Target, the hydrogenase maturation nickel metallochaperone HypA from Ferrimicrobium: MHEASLARAIIASVSEALDERHIDPRRVRRIHLAVGELAQVDVESLEFAFGFAVEESSLRTSSLVIASVPAVLTCTQCGSRNLYSAEFFFTCPLCQGACVVEAGKEFDVVGLDLDDAELDDDSGHFVRSACRAVEGVVT

Starting design, a 75-residue minibinder: PSYTERAFRRMARQLEEALRHPNLKPEYRQIFQRQLARIRRVLAEGDFPRWEGNVPFVAGIVGRIIAEGLREAAQ

Structure prediction before any mutation:
């Protein structure tokens, strides 16, 4: 249940960030998650687990939007930038030097889309506005 | 049929039965419909070994949210 634990961690982290900002969790419509190719996450399993876990939480009105981040390696010897491949692993296909991961290990909440609907309660009108992104939330 | 397939079919039946409750509040009807749709996708896909590890996790959530929805309907 790696993905089940990750789903609960996303919910906990987003809830904490909203509490720090005094934002009602029921306003969240979309949680934007960046997941790297090398993060060892089955995205479909994560979406599945999140769909159930979120229903027990204050974020039950939200959905998870996952963007995949390709794995990019940089050779420490020749500086070549290459996409990850199972054939070469972490070895440079040009010079056989060791590579470091430049991109592809991400597991970050990169934004939240908020619904402003609750702001109208005192006037007796229910106003729905365009969702606002909350950027820079990192888990 | 495998244990995993039987478990998902049981959960689908539990949700279907809960959806027939006459006083179910609209928010719980929506929750149950979403959960049922996810379970039905697994059943239609037929790759049950892929989902075997999720059975206890999903069954726990389904059972708890049904109990919550029916409790709210009784008020």
């Amino acid at each position: 249940m790696h993905e089940a634990s990750l789903a609960r961690a996303i919910i906990a982290s987003v809830s904490e960030a909203l509490d720090e900002r005094h934002i009602d969790p029921r306003r969240v419509r979309r949680i934007h998650l960046a997941v790297g190719e090398l993060a060892q996450v089955d995205v479909e399993s994560l979406e599945f687990a999140f769909g159930f876990a979120v229903e027990e939480s204050s974020l039950r009105t939200s959905s998870l939007v996952i963007a995949s981040v390709p794995a990019v390696l940089t050779c420490t010897q020749c500086g070549s930038r290459n996409l990850y491949s199972a054939e070469f692993f972490f070895t440079c296909p040009l010079c056989q030097g060791a590579c470091v991961v430049e991109a592809g290990k991400e597991f970050d909440v990169v934004g939240l889309d908020l619904d402003d609907a609750e702001l109208d309660d005192d006037s007796g009108h229910f106003v729905r506005s365009a969702c606002r992104a909350v950027e820079g939330v990192v888990t | 049929p495998s244990y995993t397939e039987r478990a998902f079919r049981r959960m689908a039946r539990q949700l279907e039965e809960a959806l027939r409750h006459p006083n179910l509040k609209p928010e719980y009807r929506q929750i149950f419909q979403r959960q049922l749709a996810r379970i039905r996708r697994v059943l239609a896909e037929g790759d049950f070994p892929r989902w075997e590890g999720n059975v206890p996790f999903v069954a726990g959530i389904v059972g708890r949210i049904i109990a919550e929805g029916l409790r709210e309907a009784a008020q």

The site was a mostly helical surface of the target, where the aromatic rings of F48 and F52 lay among the small residues A4, S45, A49, G51 and A53. Charged target residues, including R8, D42, E44, E55, E56 and R60, bordered this patch. The binder faced it with helices 2 and 3, plus F8 from helix 1. All structures and outcomes here came from computation, not from experiment.

Round 1 tested E68→Y in binder helix 3, where the glutamate had formed a salt bridge with target R60. Predicted binding was greatly weakened relative to the starting design. The variant could not be placed reliably on the target, so its contacts were unknown, though losing the charge pair was a plausible cause. E68 stayed.

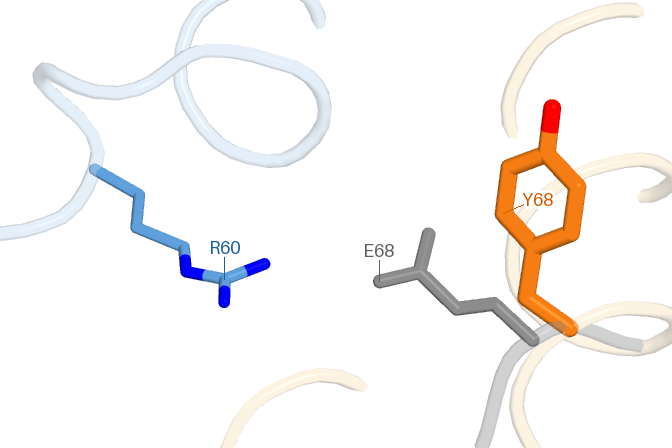
E68→Y beside target R60, with the old side chain in gray, the new one in orange and target residues in blue. These views use one predicted model apiece and draw its polar contacts as dashes; only those that persist from model to model count as bonds in the text.

Round 2 made Q35→W in helix 2, at a glutamine that rested on target F52. With this mutation, modeled binding went down sharply, and no trustworthy complex emerged. The bulky indole may not have fitted so close to the target helix. The starting design was retained.

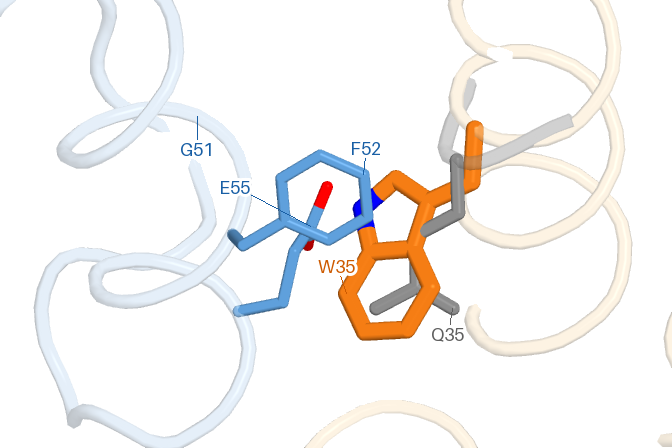
Q35→W laid onto the earlier design's pose, with target G51, F52 and E55.

Round 3 combined F57→W, I61→F and I65→K in helix 3. F57 had touched target A4 and A49, I61 had lain against target F52 and E56, and I65 had only grazed target E55 and R60. Modeling suggested that the trio loosened binding greatly, and it was dropped. The pose was uncertain. Two enlarged side chains a turn apart might have crowded the interface, but no single mutation could be blamed.

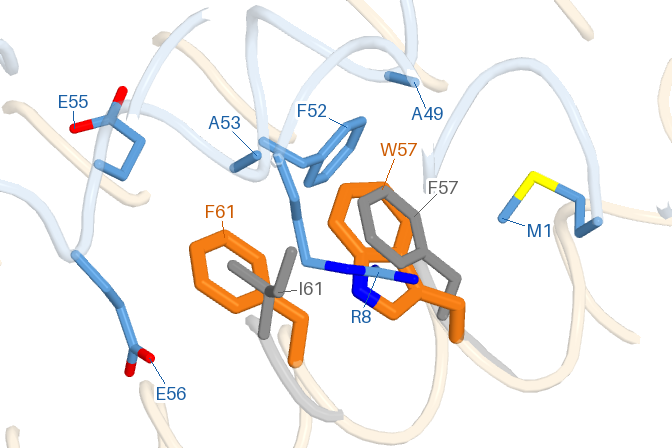
F57→W and I61→F, with target residues including R8, A49, F52, A53 and E56.

Round 4 introduced N54→L in helix 3, where the asparagine had contacted target F48. In silico, this was expected to raise affinity by a large margin, and the variant became the best design so far. L54 settled against target S45, while binder I61 gained contact with target A53 and binder I65 with target E56. Leucine probably suited this largely nonpolar patch because, unlike an amide, it needs no hydrogen-bond partners when buried.

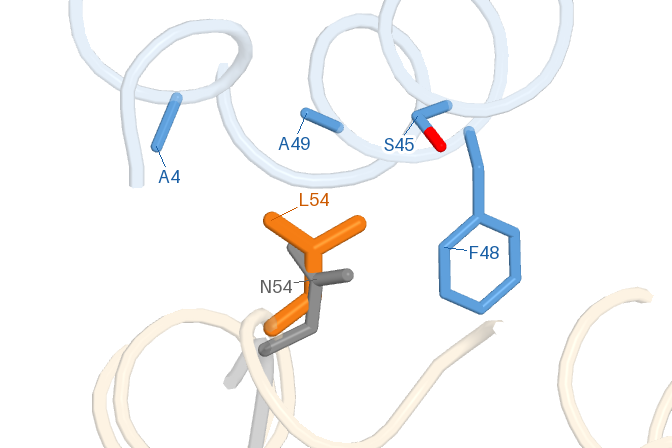
N54→L among target A4, S45, F48 and A49.

Round 5 added Q35→M and I39→M in helix 2 and W51→Y in helix 3. The first two positions had touched target F52, and the tryptophan target F48. Predicted affinity improved, and all three were carried forward with L54. Both methionines met target F52, M35 also reached target E55, and Y51 stayed on target F48. Binder R38 traded a salt bridge with target E55 for contact with target F48, binder R50 gained a backbone hydrogen bond to target S45, and L54 reached target A49. Flexible methionines and a smaller ring may have let the helices seat more closely, though their separate contributions were unresolved.

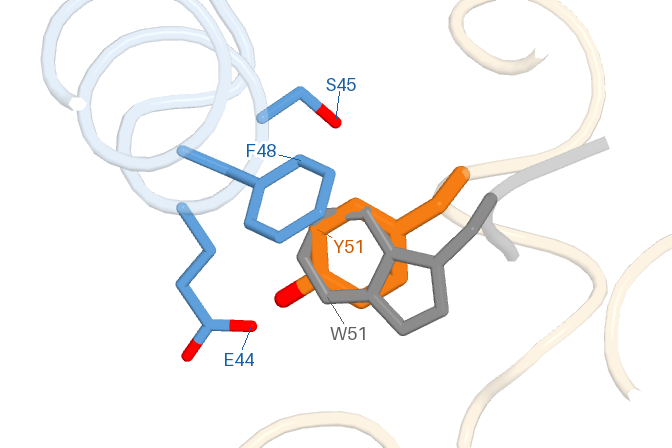
W51→Y with target E44, S45 and F48.

Round 6 tried Y51→Q, replacing the ring that lay on target F48. Computed affinity fell relative to the best design so far, and Y51 was kept. Q51 hydrogen-bonded to target E3 and S45, and binder P49 met target F48. However, binder R38 and V42 both left that ring, and R50 stopped packing against target E44. The new polar bonds apparently did not repay the lost packing.

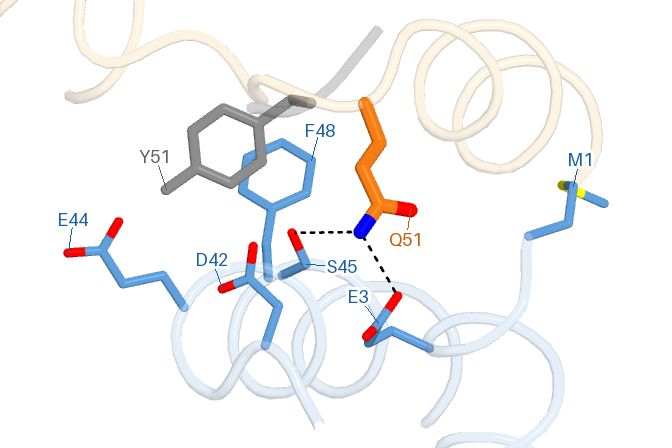
Y51→Q with target residues including E3, E44, S45 and F48.

Round 7 made R38→Q in helix 2, where the arginine stretched across target F48, G51 and F52. The prediction was weaker binding, so the mutation was set aside. Q38 reached only target F52. Arginine's long side chain can serve as a packing surface, and glutamine was probably too short to cover the same ground.

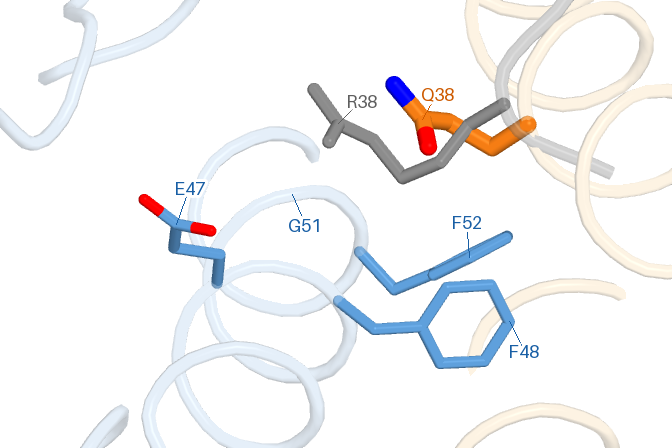
R38→Q with target E47, F48, G51 and F52.

Round 8 tested F32→I, at a helix 2 position with no consistent target contact. Modeled binding stayed about where it was, and the mutation was not adopted. I32 was similarly disengaged, which likely explained the result. The salt bridge from binder E27 to target R60 and the contact from binder I65 to target E55 disappeared at little apparent cost.

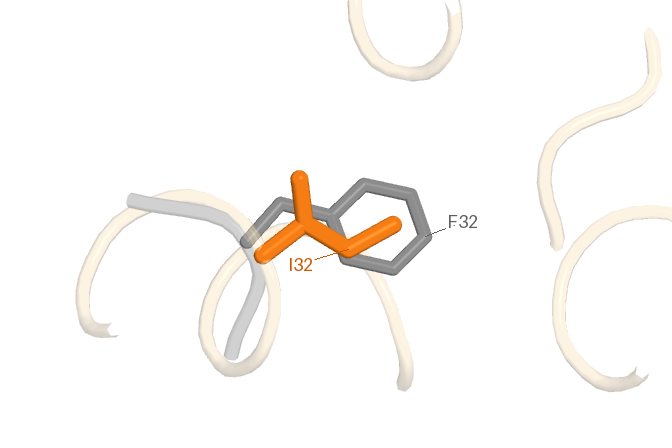
F32→I, with no target residue near enough to be drawn.

Round 9 brought together F8→V in helix 1 with I31→V and R38→V in helix 2. F8 had touched target F48, I31 target E55 and R60, and R38 target F48, G51 and F52. The modeled complex suggested looser binding, and none was kept. V8 made no lasting contact, V31 held its partners, and V38 lost target G51. Binder L54 picked up target F48, while binder E27 lost its salt bridge. The shorter side chains probably covered the aromatic patch less fully.

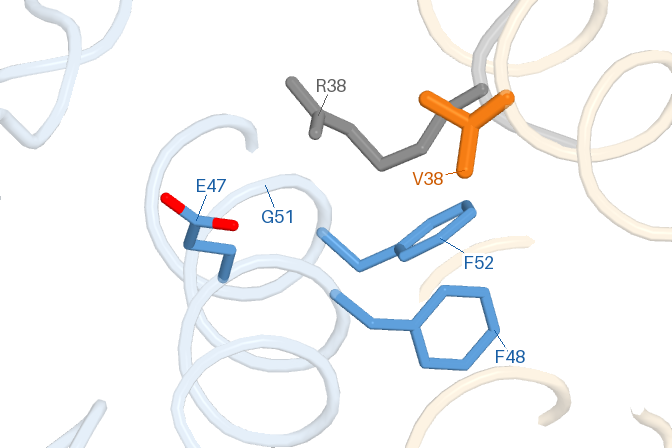
R38→V with target E47, F48, G51 and F52.

Round 10 combined V42→E in helix 2 with Y51→A and R64→N in helix 3. V42 and Y51 had both touched target F48, and R64 had paired with target E56 while lying near the like charge of target R8. In silico, the set lowered affinity greatly, and it was discarded. E42 still lay on target F48, A51 only brushed target E3 and S45, and N64 had no stable partner. Binder R50 lost its bridge to target D42, its packing against target E44 and its hydrogen bond to target S45. New contacts from binder P49 and L54 to target F48, and from R38 to the backbone of target G51, seemingly could not offset these losses and a charge placed against a nonpolar ring.

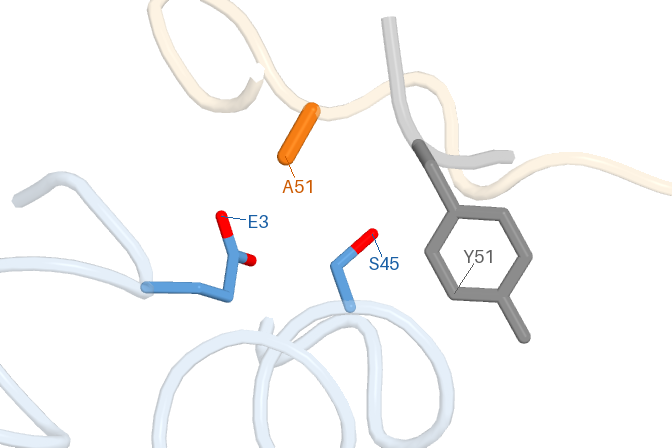
Y51→A with target E3 and S45, the old binder laid onto the new pose.

Round 11 made R50→N, Y51→N and F57→E in helix 3. R50 had engaged target D42, E44 and S45, Y51 had touched target F48, and F57 had covered target A4, R8, A49 and A53. Predicted affinity was severely compromised, and the best design so far stood. N50 and N51 made little or no contact. E57 touched target H2 and A4 and formed a salt bridge with target R8, but binder L54 came away from target A4 and A49. That charge pair was probably a poor exchange for the aromatic packing and the R50 bridges.

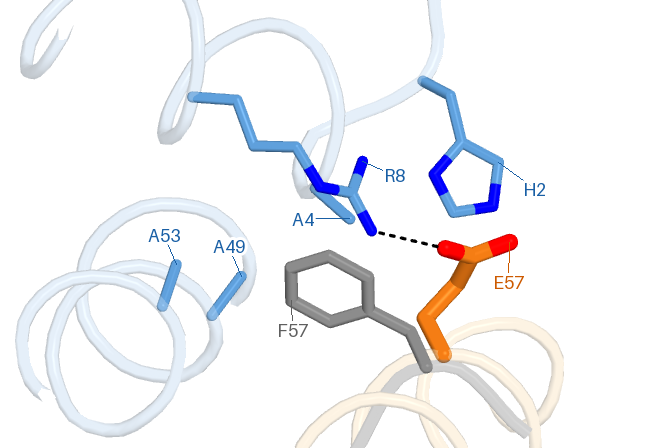
F57→E with target H2, A4, R8, A49 and A53.

Round 12 tried M39→L in helix 2, where the methionine rested on target F52. For this variant, computed affinity stayed about level, and M39 remained. Leucine held the same contact, although binder R38 slipped off target F48. The position appeared to accept either aliphatic shape.

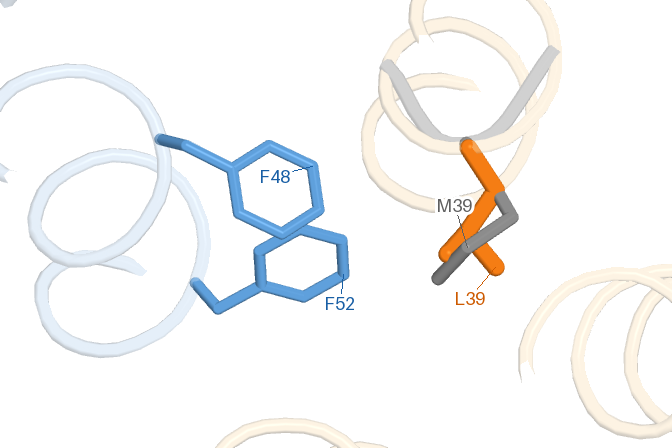
M39→L beside target F48 and F52.

Round 13 tested F8→Y in helix 1 with V58→A and I61→N in helix 3. F8 had touched target F48, V58 both target F48 and F52, and I61 target F52, A53 and E56. Binding was predicted to be far weaker, and the set was rejected. No dependable pose was available to inspect, but trimming V58 and making position 61 polar would plausibly have stripped nonpolar surface from the center of the interface.

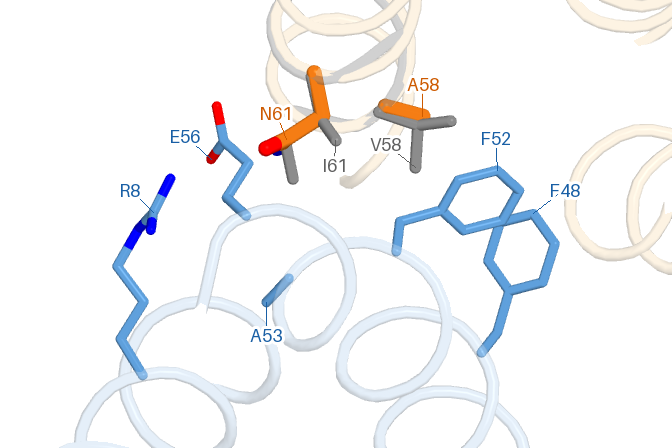
I61→N and V58→A laid onto the earlier design's pose, with target R8, F48, F52, A53 and E56.

Round 14 joined R34→K in helix 2 to V58→W and I61→K. R34 had formed a salt bridge with target E55, while V58 and I61 shared target F52. With these mutations, expected binding went down steeply, and none was taken forward. The binder's placement was unresolved. Tryptophan might have overfilled the space left by valine, or K61 might have brought a charge onto nonpolar surface.

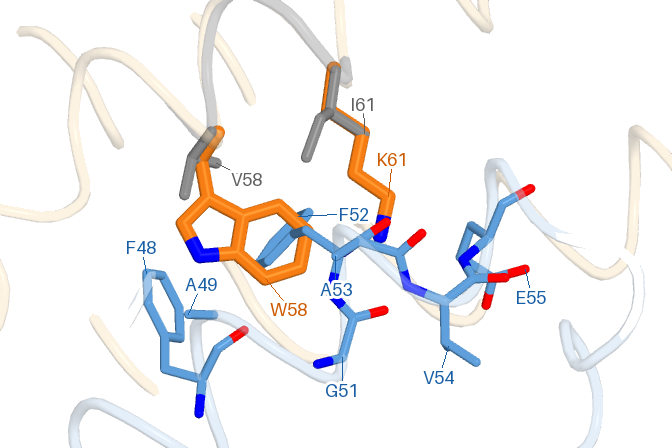
I61→K and V58→W laid onto the earlier design's pose, with target residues including F48, A49, F52 and A53.

Round 15 combined M39→I and E45→R in helix 2 with I61→V in helix 3. M39 had touched target F52, binder E45 had no regular partner, and I61 had met target F52, A53 and E56. The modeled complex suggested little change in binding, and the best design so far was retained. I39 and V61 both held target F52, though V61 lost target A53, and R45 only skimmed target E44. Binder M35, R38 and R50 each gave up a contact. Keeping aliphatic side chains on target F52 may have been what mattered.

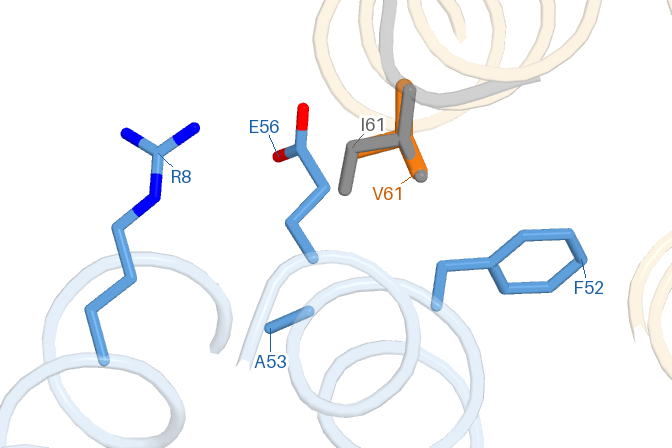
I61→V with target R8, F52, A53 and E56.

Round 16 reversed a charge in helix 2 with E27→K, at a glutamate that had paired with target R60. In silico, affinity was essentially unaltered, and E27 stayed. K27 now sat near the positive charge of target R60, so the contacts alone did not explain the result. Solvent may have screened the charges at this edge of the site.

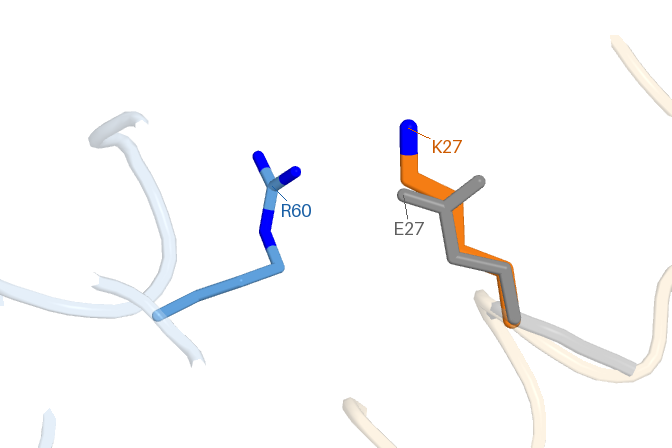
E27→K beside target R60.

Round 17 made F8→W, R50→A and F57→D. F8 had lain on target F48, R50 had bridged to target D42 and E44, and F57 had covered target R8 and the nearby alanines. Predicted affinity was heavily compromised, no credible pose emerged, and the set was dropped. As in round 11, positions 50 and 57 changed together, so lost salt bridges and lost ring packing were both likely causes. The larger ring at position 8 could also have contributed.

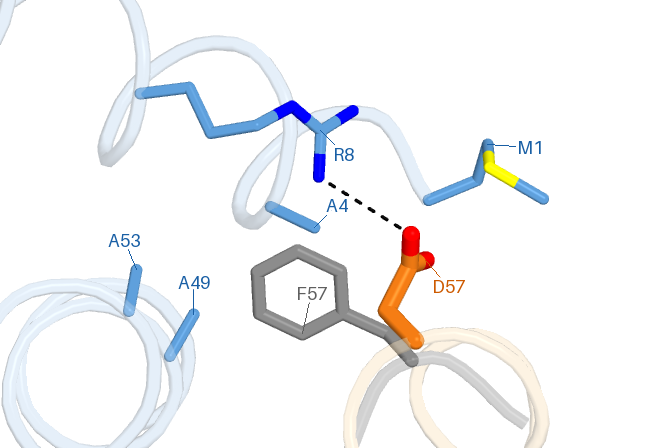
F57→D with target M1, A4, R8, A49 and A53.

Round 18 tested V58→E, at the helix 3 valine that touched both target F48 and F52. Computed affinity fell far below that of the best design so far, and V58 was kept. The model could not settle on a complex. A carboxylate against those rings would probably have had to shed its water with no compensating partner.

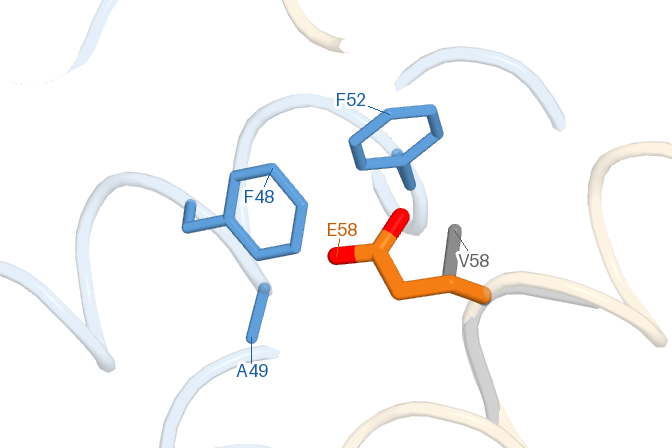
V58→E laid onto the earlier design's pose, with target F48, A49 and F52.

The best design overall came from round 5 and carried Q35→M, I39→M, W51→Y and N54→L. Its interface was modeled with confidence, and its predicted binding was far better than that of the start.

Its sequence: PSYTERAFRRMARQLEEALRHPNLKPEYRQIFQRMLARMRRVLAEGDFPRYEGLVPFVAGIVGRIIAEGLREAAQ

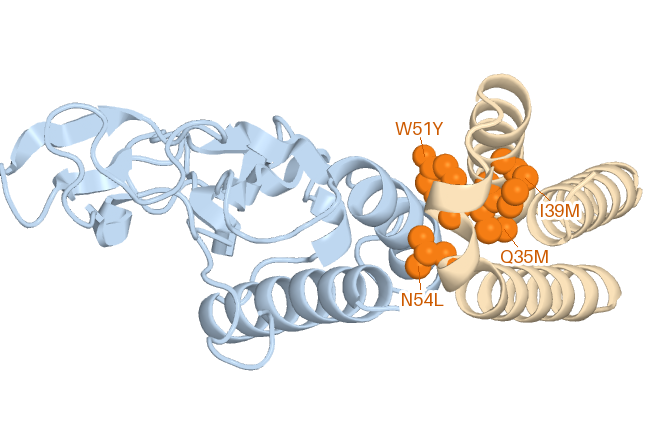
The whole final complex, with the target in pale blue, the binder in pale orange and the side chains that differ from the start as orange spheres.

The predictions favored a binder that covered target F48, F52 and the neighboring small residues with well-fitted nonpolar side chains. Single mutations gave the clearest support to leucine over asparagine at binder position 54, valine over glutamate at 58, tyrosine over glutamine at 51 and arginine over glutamine at 38. Position 39 accepted methionine or leucine and, in a combined variant, isoleucine alongside valine at 61. Position 35 accommodated methionine but not tryptophan. Phenylalanines at 8 and 57, and R50 facing target D42 and E44, also appeared useful, though they were changed only in combination.

Among the binder's outer charges, E68 near target R60 seemed worth keeping, whereas E27 could be reversed with little predicted effect. The predictions went against variants that put bulkier rings around target F52, brought charged or polar groups into the nonpolar center, or gave up aromatic packing in return for new hydrogen bonds or a salt bridge.